Client: The target is the Holliday junction branch migration complex subunit RuvA from Alphaproteobacteria: MITKLTGLVDRKDTNIFVLDVNGVGYLIYASKKTIKKLPAVEQKTSILVEHIFRQDDQMLCGFLTALERDWFRLLVSVQGVGTKVALSILSFLSPDEIADCIVRQDSKQFTQAEGVGTKVAGRITLELKGKIPNEHDFVDGLNKKSESSFSAHNNEKQDAISALSNLGYTKSDANAVVLTLVQQNPKASAQDLIREGLKALSLGRR

My starting antibody Fv, numbered sequentially along each chain (H: heavy, L: light), is: VH: EVQLQQSGPELVKPGASVKVSCKASGYTFSNYVIYWVKQNHGESLEWIAYIIYAVDLPFYNQKFQGKATVTLDKSSSTAFMHLNSLTSEDSAVYYCARKLGAYIFWGQGTLVTVSA VL: QAVVTQESALTTSPGETVTLTCRSSTGAVTEAHLPNWVQEKPDHLFSGLIGVRNKRLPGVPARFSGSLTGDKAVLTITGAQTEDEAIYFCALSYGDTWVFGGGTKLTVL

Co-folded model of the target and the binder:
């Protein structure tokens, strides 16, 4: 089972790219966001892969992070979400945005992805409720710099959400405010997020 | 179920300091908020401060800034409130309360008497 | 500073329904104020009754309910009992601060 490929970017297209691994070209399907983040043609990169076996075909799906791959696996577990639809969702929404939609039980943003109607969007939010990938699933022994930064950021976010929830706010409201604040200041501490979150929540439905 | 045990009554002189403790018995969770409340002789309640246990982050009523300091000892699951420069106006019953989401559990109170 | 206002005293009889109110000087009471209710019985025995979003604490009788009605937080005791004679405080959040009402002394005759 192929799980990772390291090689030179040979060409890029909208939903696919080719990775040249010691003279072997691998055709890899990916989200548009992943393809945009690939280095230039002839530059070296490592890609996490999911090998999809079909009766008469096989395909490789590529991801820059374990988080993106884990979300792909979760998305395809939902009835009505296949490989193409899952990559379409990941092309439109980041892993953090997908998690936010599920936590808030707000299926509306999923319908903007190609192949996702209101019924499928509702199934995504319902079936994936409480199944958001663990932060430790982002840990890759070969990617310590990215792991360290992301882990610290995610811990501060979770601590702030938990604190606001324990003060009496709903987890939905706490999560929404904290995610907005993290977007405005990605390096905010939990204490900063709590202070700013309290301001936002107290000004809420006056 | 969850019980909060506060330290016993204190009799102190004006200008002295006092430290009130609040310990949770039973299972301990790191995800709660400890409130400190003063009950005056007229039976009115004043919020003094709260501290978010997990991140050791206090918030103070401005009236009690400089008067009260709240701290945690996580190893003993104990919250503390230190009152300094005591006067007769600080004579009251002081409560801790533990808030976890929608629920709040009160301690039994600590009588502080400042006698001239 | 915000002021939280409650009735100073109310009298009821066993079996009657009584309503206690809680107003904010800053405007209508909303869920963002995190309204909650605390009972004080003789000898300074404090216990939570109704938490945020009308959550009864464990062991609180079903006759106690909270709501937001008009501009106020409301505590309703449906079928008051003699043991409900107590002082009832509401508390409201204003972000990083909390303010208690003056308390309502309920007499059950």
């Amino acid at each position: 089972m192929i799980t990772k490929l390291t090689g030179l970017v040979d060409r890029k297209d909208t939903n696919i790219f080719v990775l040249d691994v010691n003279g072997v070209g691998y055709l890899i399907y990916a989200s548009k966001k992943t393809i945009k983040k690939l280095p230039a043609v002839e530059q070296k990169t490592s890609i996490l892969v999911e090998h999809i076996f079909r009766q008469d075909d096989q395909m490789l799906c590529g991801f820059l992070t374990a988080l993106e791959r884990d979300w792909f696996r979760l998305l395809v577990s939902v009835q009505g979400v296949g490989t193409k639809v899952a990559l379409s969702i990941l092309s439109f929404l980041s892993p953090d945005e997908i998690a936010d939609c599920i936590v808030r039980q707000d299926s509306k943003q999923f319908t903007q992805a190609e192949g996702v109607g209101t019924k499928v969007a509702g199934r995504i939010t319902l079936e994936l409720k409480g199944k958001i990938p663990n932060e430790h699933d982002f840990v890759d022994g070969l990617n310590k710099k990215s792991e360290s930064s992301f882990s610290a950021h995610n811990n501060e976010k979770q601590d702030a959400i938990s604190a606001l929830s324990n003060l009496g706010y709903t987890k939905s409201d706490a999560n929404a405010v904290v995610l907005t604040l993290v977007q405005q200041n990605p390096k905010a501490s939990a204490q900063d997020l709590i202070r700013e979150g309290l301001k936002a929540l107290s000004l809420g439905r006056r | 179920e969850v019980q909060l045990q506060q330290s016993g009554p204190e009799l102190v002189k004006p200008g002295a300091s006092v430290k009130v403790s609040c310990k949770a018995s039973g299972y301990t969770f790191s995800n709660y908020v400890i409130y400190w409340v003063k009950q005056n002789h007229g039976e009115s309640l004043e919020w003094i401060a709260y501290i978010i246990y997990a991140v050791d982050l206090p918030f103070y009523n401005q009236k009690f800034q400089g008067k009260a300091t709240v701290t945690l000892d996580k190893s003993s699951s104990t919250a503390f409130m230190h009152l300094n420069s005591l006067t007769s106006e600080d004579s009251a019953v002081y409560y801790c309360a533990r808030k976890l989401g929608a629920y709040i559990f009160w301690g039994q109170g600590t009588l502080v008497t400042v006698s001239a | 500073q915000a002021v939280v206002t409650q009735e100073s005293a109310l009298t009821t009889s066993p079996g009657e329904t009584v309503t206690l109110t809680c107003r904010s000087s800053t405007g209508a009471v909303t869920e963002a104020h995190l309204p909650n209710w605390v009972q004080e019985k003789p000898d300074h025995l404090f216990s939570g009754l109704i938490g945020v979003r009308n959550k009864r604490l464990p062991g609180v009788p079903a006759r106690f309910s909270g709501s937001l009605t008009g501009d106020k937080a409301v505590l309703t005791i449906t079928g008051a009992q003699t043991e409900d004679e107590a002082i009832y405080f509401c508390a409201l959040s204003y972000g990083d601060t909390w303010v208690f009402g003056g308390g309502t002394k309920l007499t059950v005759l």

Consultant: All structures and binding outcomes here are computed, not measured.

Client: What does L:E31→D / L:G95→D do?

Consultant: It is predicted to be harmful. L:E31 in CDR-L1 has no stable contact, while L:G95 in CDR-L3 grazes the target's Y169, L198 and S202. That spot may lack room for a side chain, but the candidate cannot be placed reliably, so the cause is uncertain. The start remains the parent sequence.

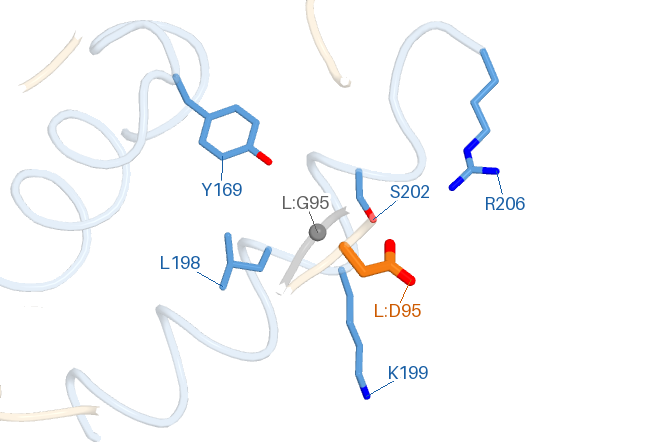
L:G95→D is overlaid on the earlier pose near Y169, L198 and S202, with old side chains gray, new ones orange and target residues blue. Here and below, any dashes link polar atoms that lie close in one sampled model; a bond that most other predictions lack is treated as absent in the text.

Client: And H:I104→D / L:A32→R?

Consultant: Predicted affinity rises, and this becomes the parent sequence. In CDR-L1, alanine only brushes the target, whereas arginine rests against L201 and R205 and forms a salt bridge with D173. The pose moves, and L:T30 leaves R205. Position H:104 makes no lasting contact either way, so arginine's reach and charge are the likelier explanation, though neither substitution is tested alone.

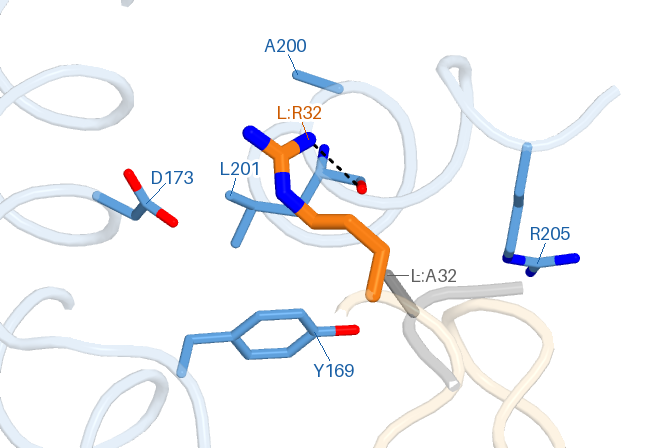
L:A32→R is shown with Y169, D173, L201 and R205.

Client: How about H:A54→K / H:L100→N?

Consultant: This candidate outperforms in silico, so both substitutions carry forward. Alanine in CDR-H2 does not engage the target, but lysine lies against D159 and pairs with its negative charge. Position H:100 in CDR-H3 skims N166 before and after. The new salt bridge plausibly outweighs the R205 contacts that L:H33 and L:Y94 lose as the binder repositions.

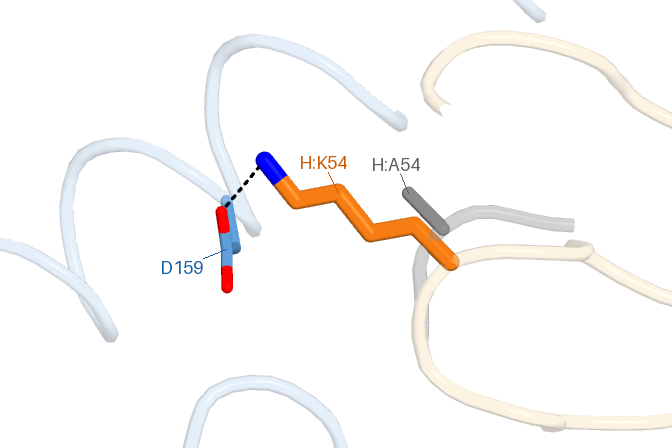
H:A54→K is shown with D159.

Client: What happens with L:A28→Y / L:L34→V?

Consultant: The pair is inferior by the score and is dropped. Both sit in CDR-L1, where L:28 stays out of contact. Valine touches G168 and Y169 as leucine does, yet L:R32 and L:R53 lose their backbone hydrogen bonds to L201 and G168, respectively. The shorter side chain may seat this target loop less well.

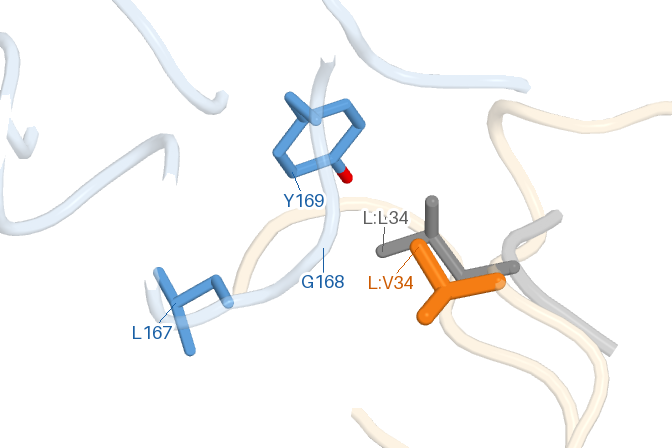
L:L34→V is shown with L167, G168 and Y169.

Client: What about H:Y50→E / L:Y94→F?

Consultant: Predicted affinity falls, so the parent sequence stands. The CDR-H2 tyrosine covers L167, which glutamate hardly reaches, and H:K99 trades its hydrogen bond to the L167 backbone for packing. Position L:94 stays marginal at S202. Replacing an aromatic ring with a charge beside a hydrophobic leucine is the likelier problem.

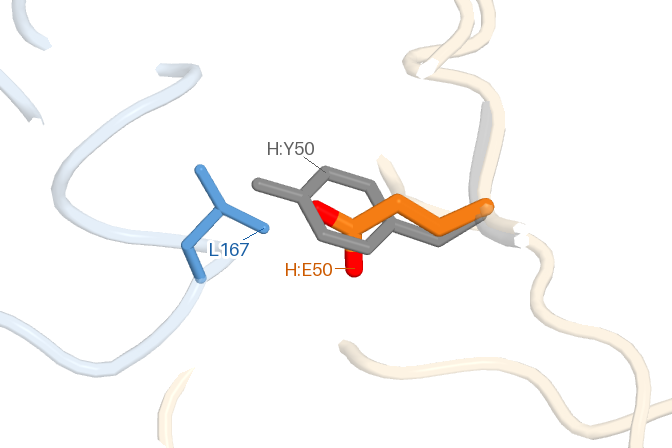
H:Y50→E is shown with L167, with the old binder overlaid on the new pose.

Client: And H:F59→W / L:R32→P?

Consultant: It underperforms badly in silico and is set aside. In CDR-H2, tryptophan retains phenylalanine's contacts with R195 and L198 but loses I194. Proline meets L203, giving up arginine's D173 salt bridge, its hydrogen bond to the L201 backbone and its packing against Y169 and L201. The pose also changes, and either substitution could contribute.

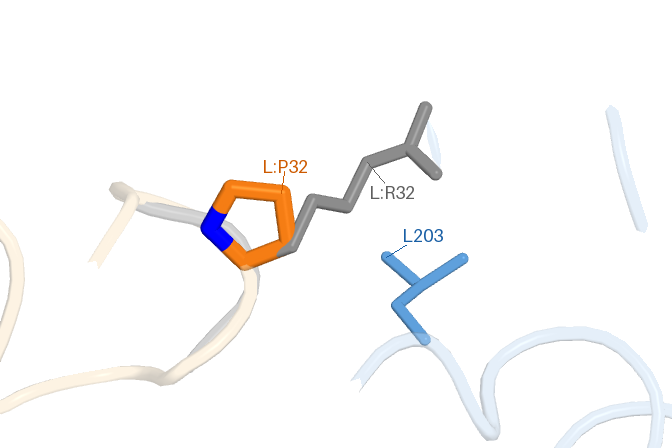
L:R32→P is shown with L203, with the old binder overlaid on the new pose.

Client: How does H:V33→Y / H:K99→F fare?

Consultant: It is predicted to be harmless, without displacing the parent sequence. In CDR-H1, tyrosine keeps valine's contacts with N166 and L167, reaches A163 and hydrogen-bonds to N166. In CDR-H3, phenylalanine leans on L167 instead of bonding to its backbone. H:N100 gains a hydrogen bond to N166 while H:N31 and H:G101 lose theirs, so gains and losses seem to cancel.

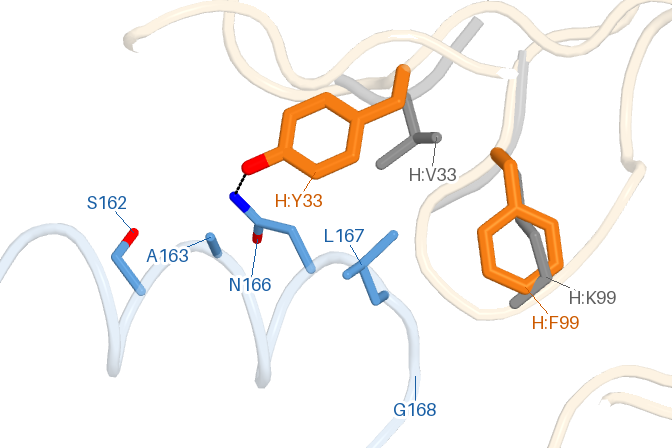
H:V33→Y / H:K99→F is shown with A163, N166 and L167, with the old binder overlaid on the new pose.

Client: And H:K99→H / H:G101→K?

Consultant: Predicted affinity is essentially unchanged, and the parent sequence stays. Histidine likewise swaps the L167 hydrogen bond for packing. Lysine at H:101 preserves glycine's main-chain bond to N166 and adds contact with G168. A ring against L167 appears to be an adequate alternative to H:K99.

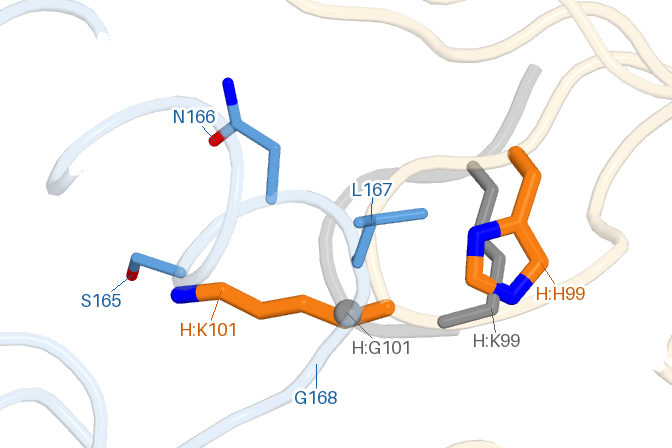
H:K99→H / H:G101→K is shown with N166, L167 and G168.

Client: What of H:K99→D / L:G27→T?

Consultant: This is predicted to be very harmful and is discarded. Aspartate loses hold of L167, the binder moves, and H:G101 no longer bonds to N166. Short and negative, aspartate probably can neither donate to a backbone carbonyl like lysine nor cover the leucine like a ring. Position L:27 stays off the target, though losing glycine could alter CDR-L1.

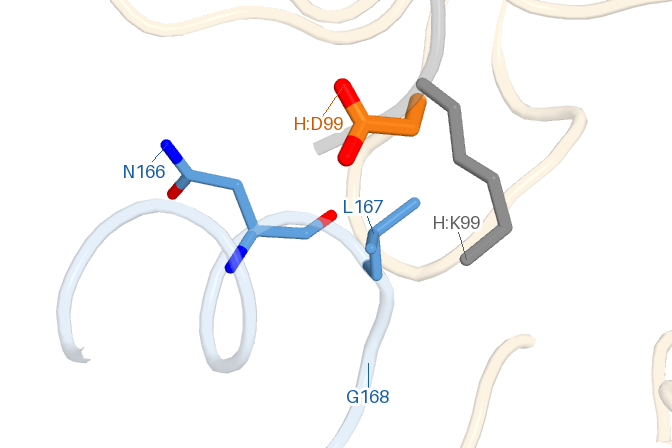
H:K99→D is shown with N166, L167 and G168.

Client: How about H:N31→I / L:T30→I?

Consultant: The candidate is level by the score and is not adopted. In an adjusted pose, the CDR-H1 isoleucine keeps the backbone hydrogen bond to N166 and adds contacts with D159, S162 and A163. Position L:30 is disengaged either way. The added surface is largely polar, which may be why covering it brings no net gain.

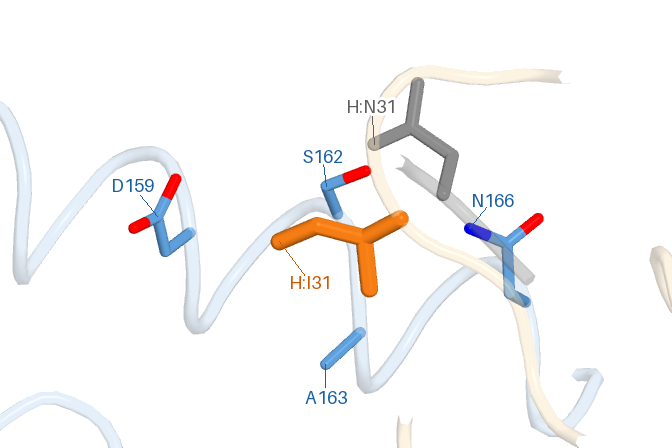
H:N31→I is shown with D159, S162, A163 and N166, with the old binder overlaid on the new pose.

Client: And H:L57→I / L:L34→P?

Consultant: Predicted affinity falls sharply, so neither is kept. In CDR-H2, isoleucine contacts A190 and Q191 where leucine contacts Q191 and I194. Proline holds Y169 but loses G168. H:F59 also leaves L198, and H:V55 loses its hydrogen bond to Q191. Leucine's shape may matter at either site or both.

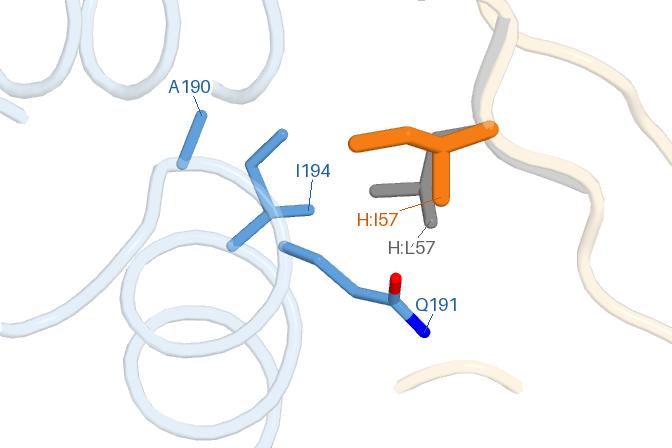
H:L57→I is shown with A190, Q191 and I194, with the old binder overlaid on the new pose.

Client: What does H:V33→A / L:W98→T do?

Consultant: It is superior by the score and becomes the parent sequence. Alanine merely grazes L167, where valine lies against both N166 and L167. In CDR-L3, threonine loses tryptophan's faint touch on L167. The binder settles differently, but these thinner contacts do not explain the gain.

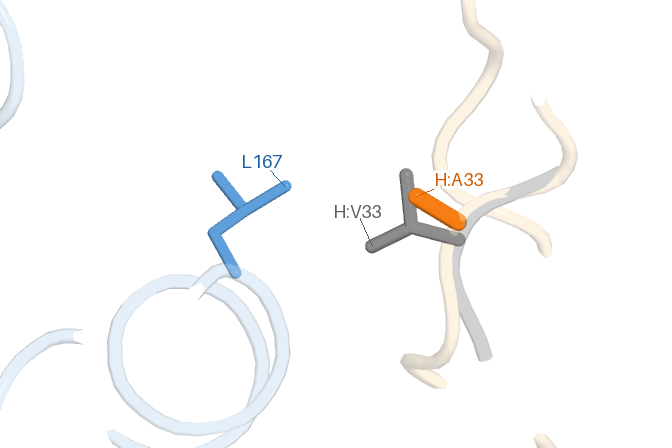
H:V33→A is shown with L167, with the old binder overlaid on the new pose.

Client: And H:N100→Y / L:G95→M?

Consultant: This one underperforms in silico, leaving the parent sequence in place. Tyrosine brushes the target's D96 and D100 as well as N166, and methionine presses against K199, S202 and L203, far more than glycine's light touch. As the pose changes, H:L57 loses R195 and H:K99 its hydrogen bond to L167. The extra bulk may disturb the fit.

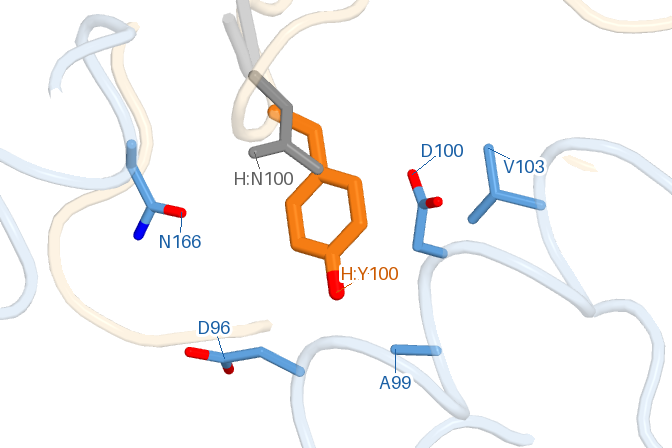
H:N100→Y is shown with the target's D96, D100 and N166, with the old binder overlaid on the new pose.

Client: What about H:N100→K / H:G101→P?

Consultant: The pair is predicted to be neutral and is not carried forward. Lysine, like asparagine, only skims N166, and also brushes D137. Proline, lacking an amide hydrogen, loses glycine's bond to N166 and lightly touches S165 through G168. That bond seems dispensable in the shifted pose, where H:V55 gains contact with D159.

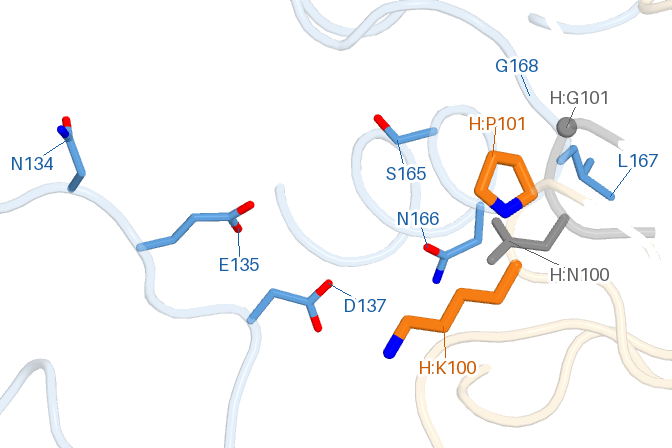
H:N100→K / H:G101→P is shown with D137, N166, L167 and G168.

Client: Which design is best overall?

Consultant: The one carrying H:V33→A / H:A54→K / H:L100→N / H:I104→D / L:A32→R / L:W98→T. It far outperforms the start in silico, with moderate confidence in the modelled interface: VH: EVQLQQSGPELVKPGASVKVSCKASGYTFSNYAIYWVKQNHGESLEWIAYIIYKVDLPFYNQKFQGKATVTLDKSSSTAFMHLNSLTSEDSAVYYCARKNGAYDFWGQGTLVTVSA VL: QAVVTQESALTTSPGETVTLTCRSSTGAVTERHLPNWVQEKPDHLFSGLIGVRNKRLPGVPARFSGSLTGDKAVLTITGAQTEDEAIYFCALSYGDTTVFGGGTKLTVL

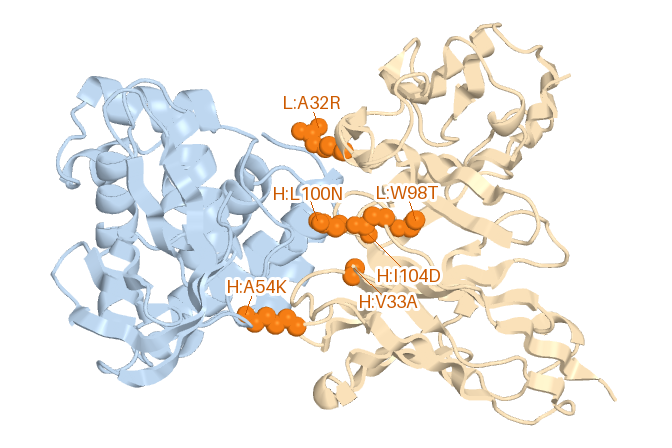
The final complex shows the target in pale blue, the binder in pale orange and side chains that differ from the start as orange spheres.

Client: So what does this target want?

Consultant: The predictions favor hydrophobic CDR-H2 side chains: H:Y50 on L167, H:I52 on A163 and I194, and H:L57 and H:F59 along the helix from Q191 to L198. They favor a positive charge at H:54 facing D159, despite nearby K144. Arginine at L:32 belongs to the best design, though there it rests on G204 without the D173 salt bridge.

Along N166 to T170, they favor lysine or a ring at H:99, leucine at L:34 and the hydrogen bond from L:R53 to the G168 backbone. The smaller H:A33 and L:T98 do well together, while H:31 and H:101 tolerate change.

They disfavor acids at H:50 or H:99, prolines at L:32 or L:34, reshaping H:57 or H:59, and replacing L:G95 with aspartate or methionine. Every substitution comes paired with another, so each preference is an inference.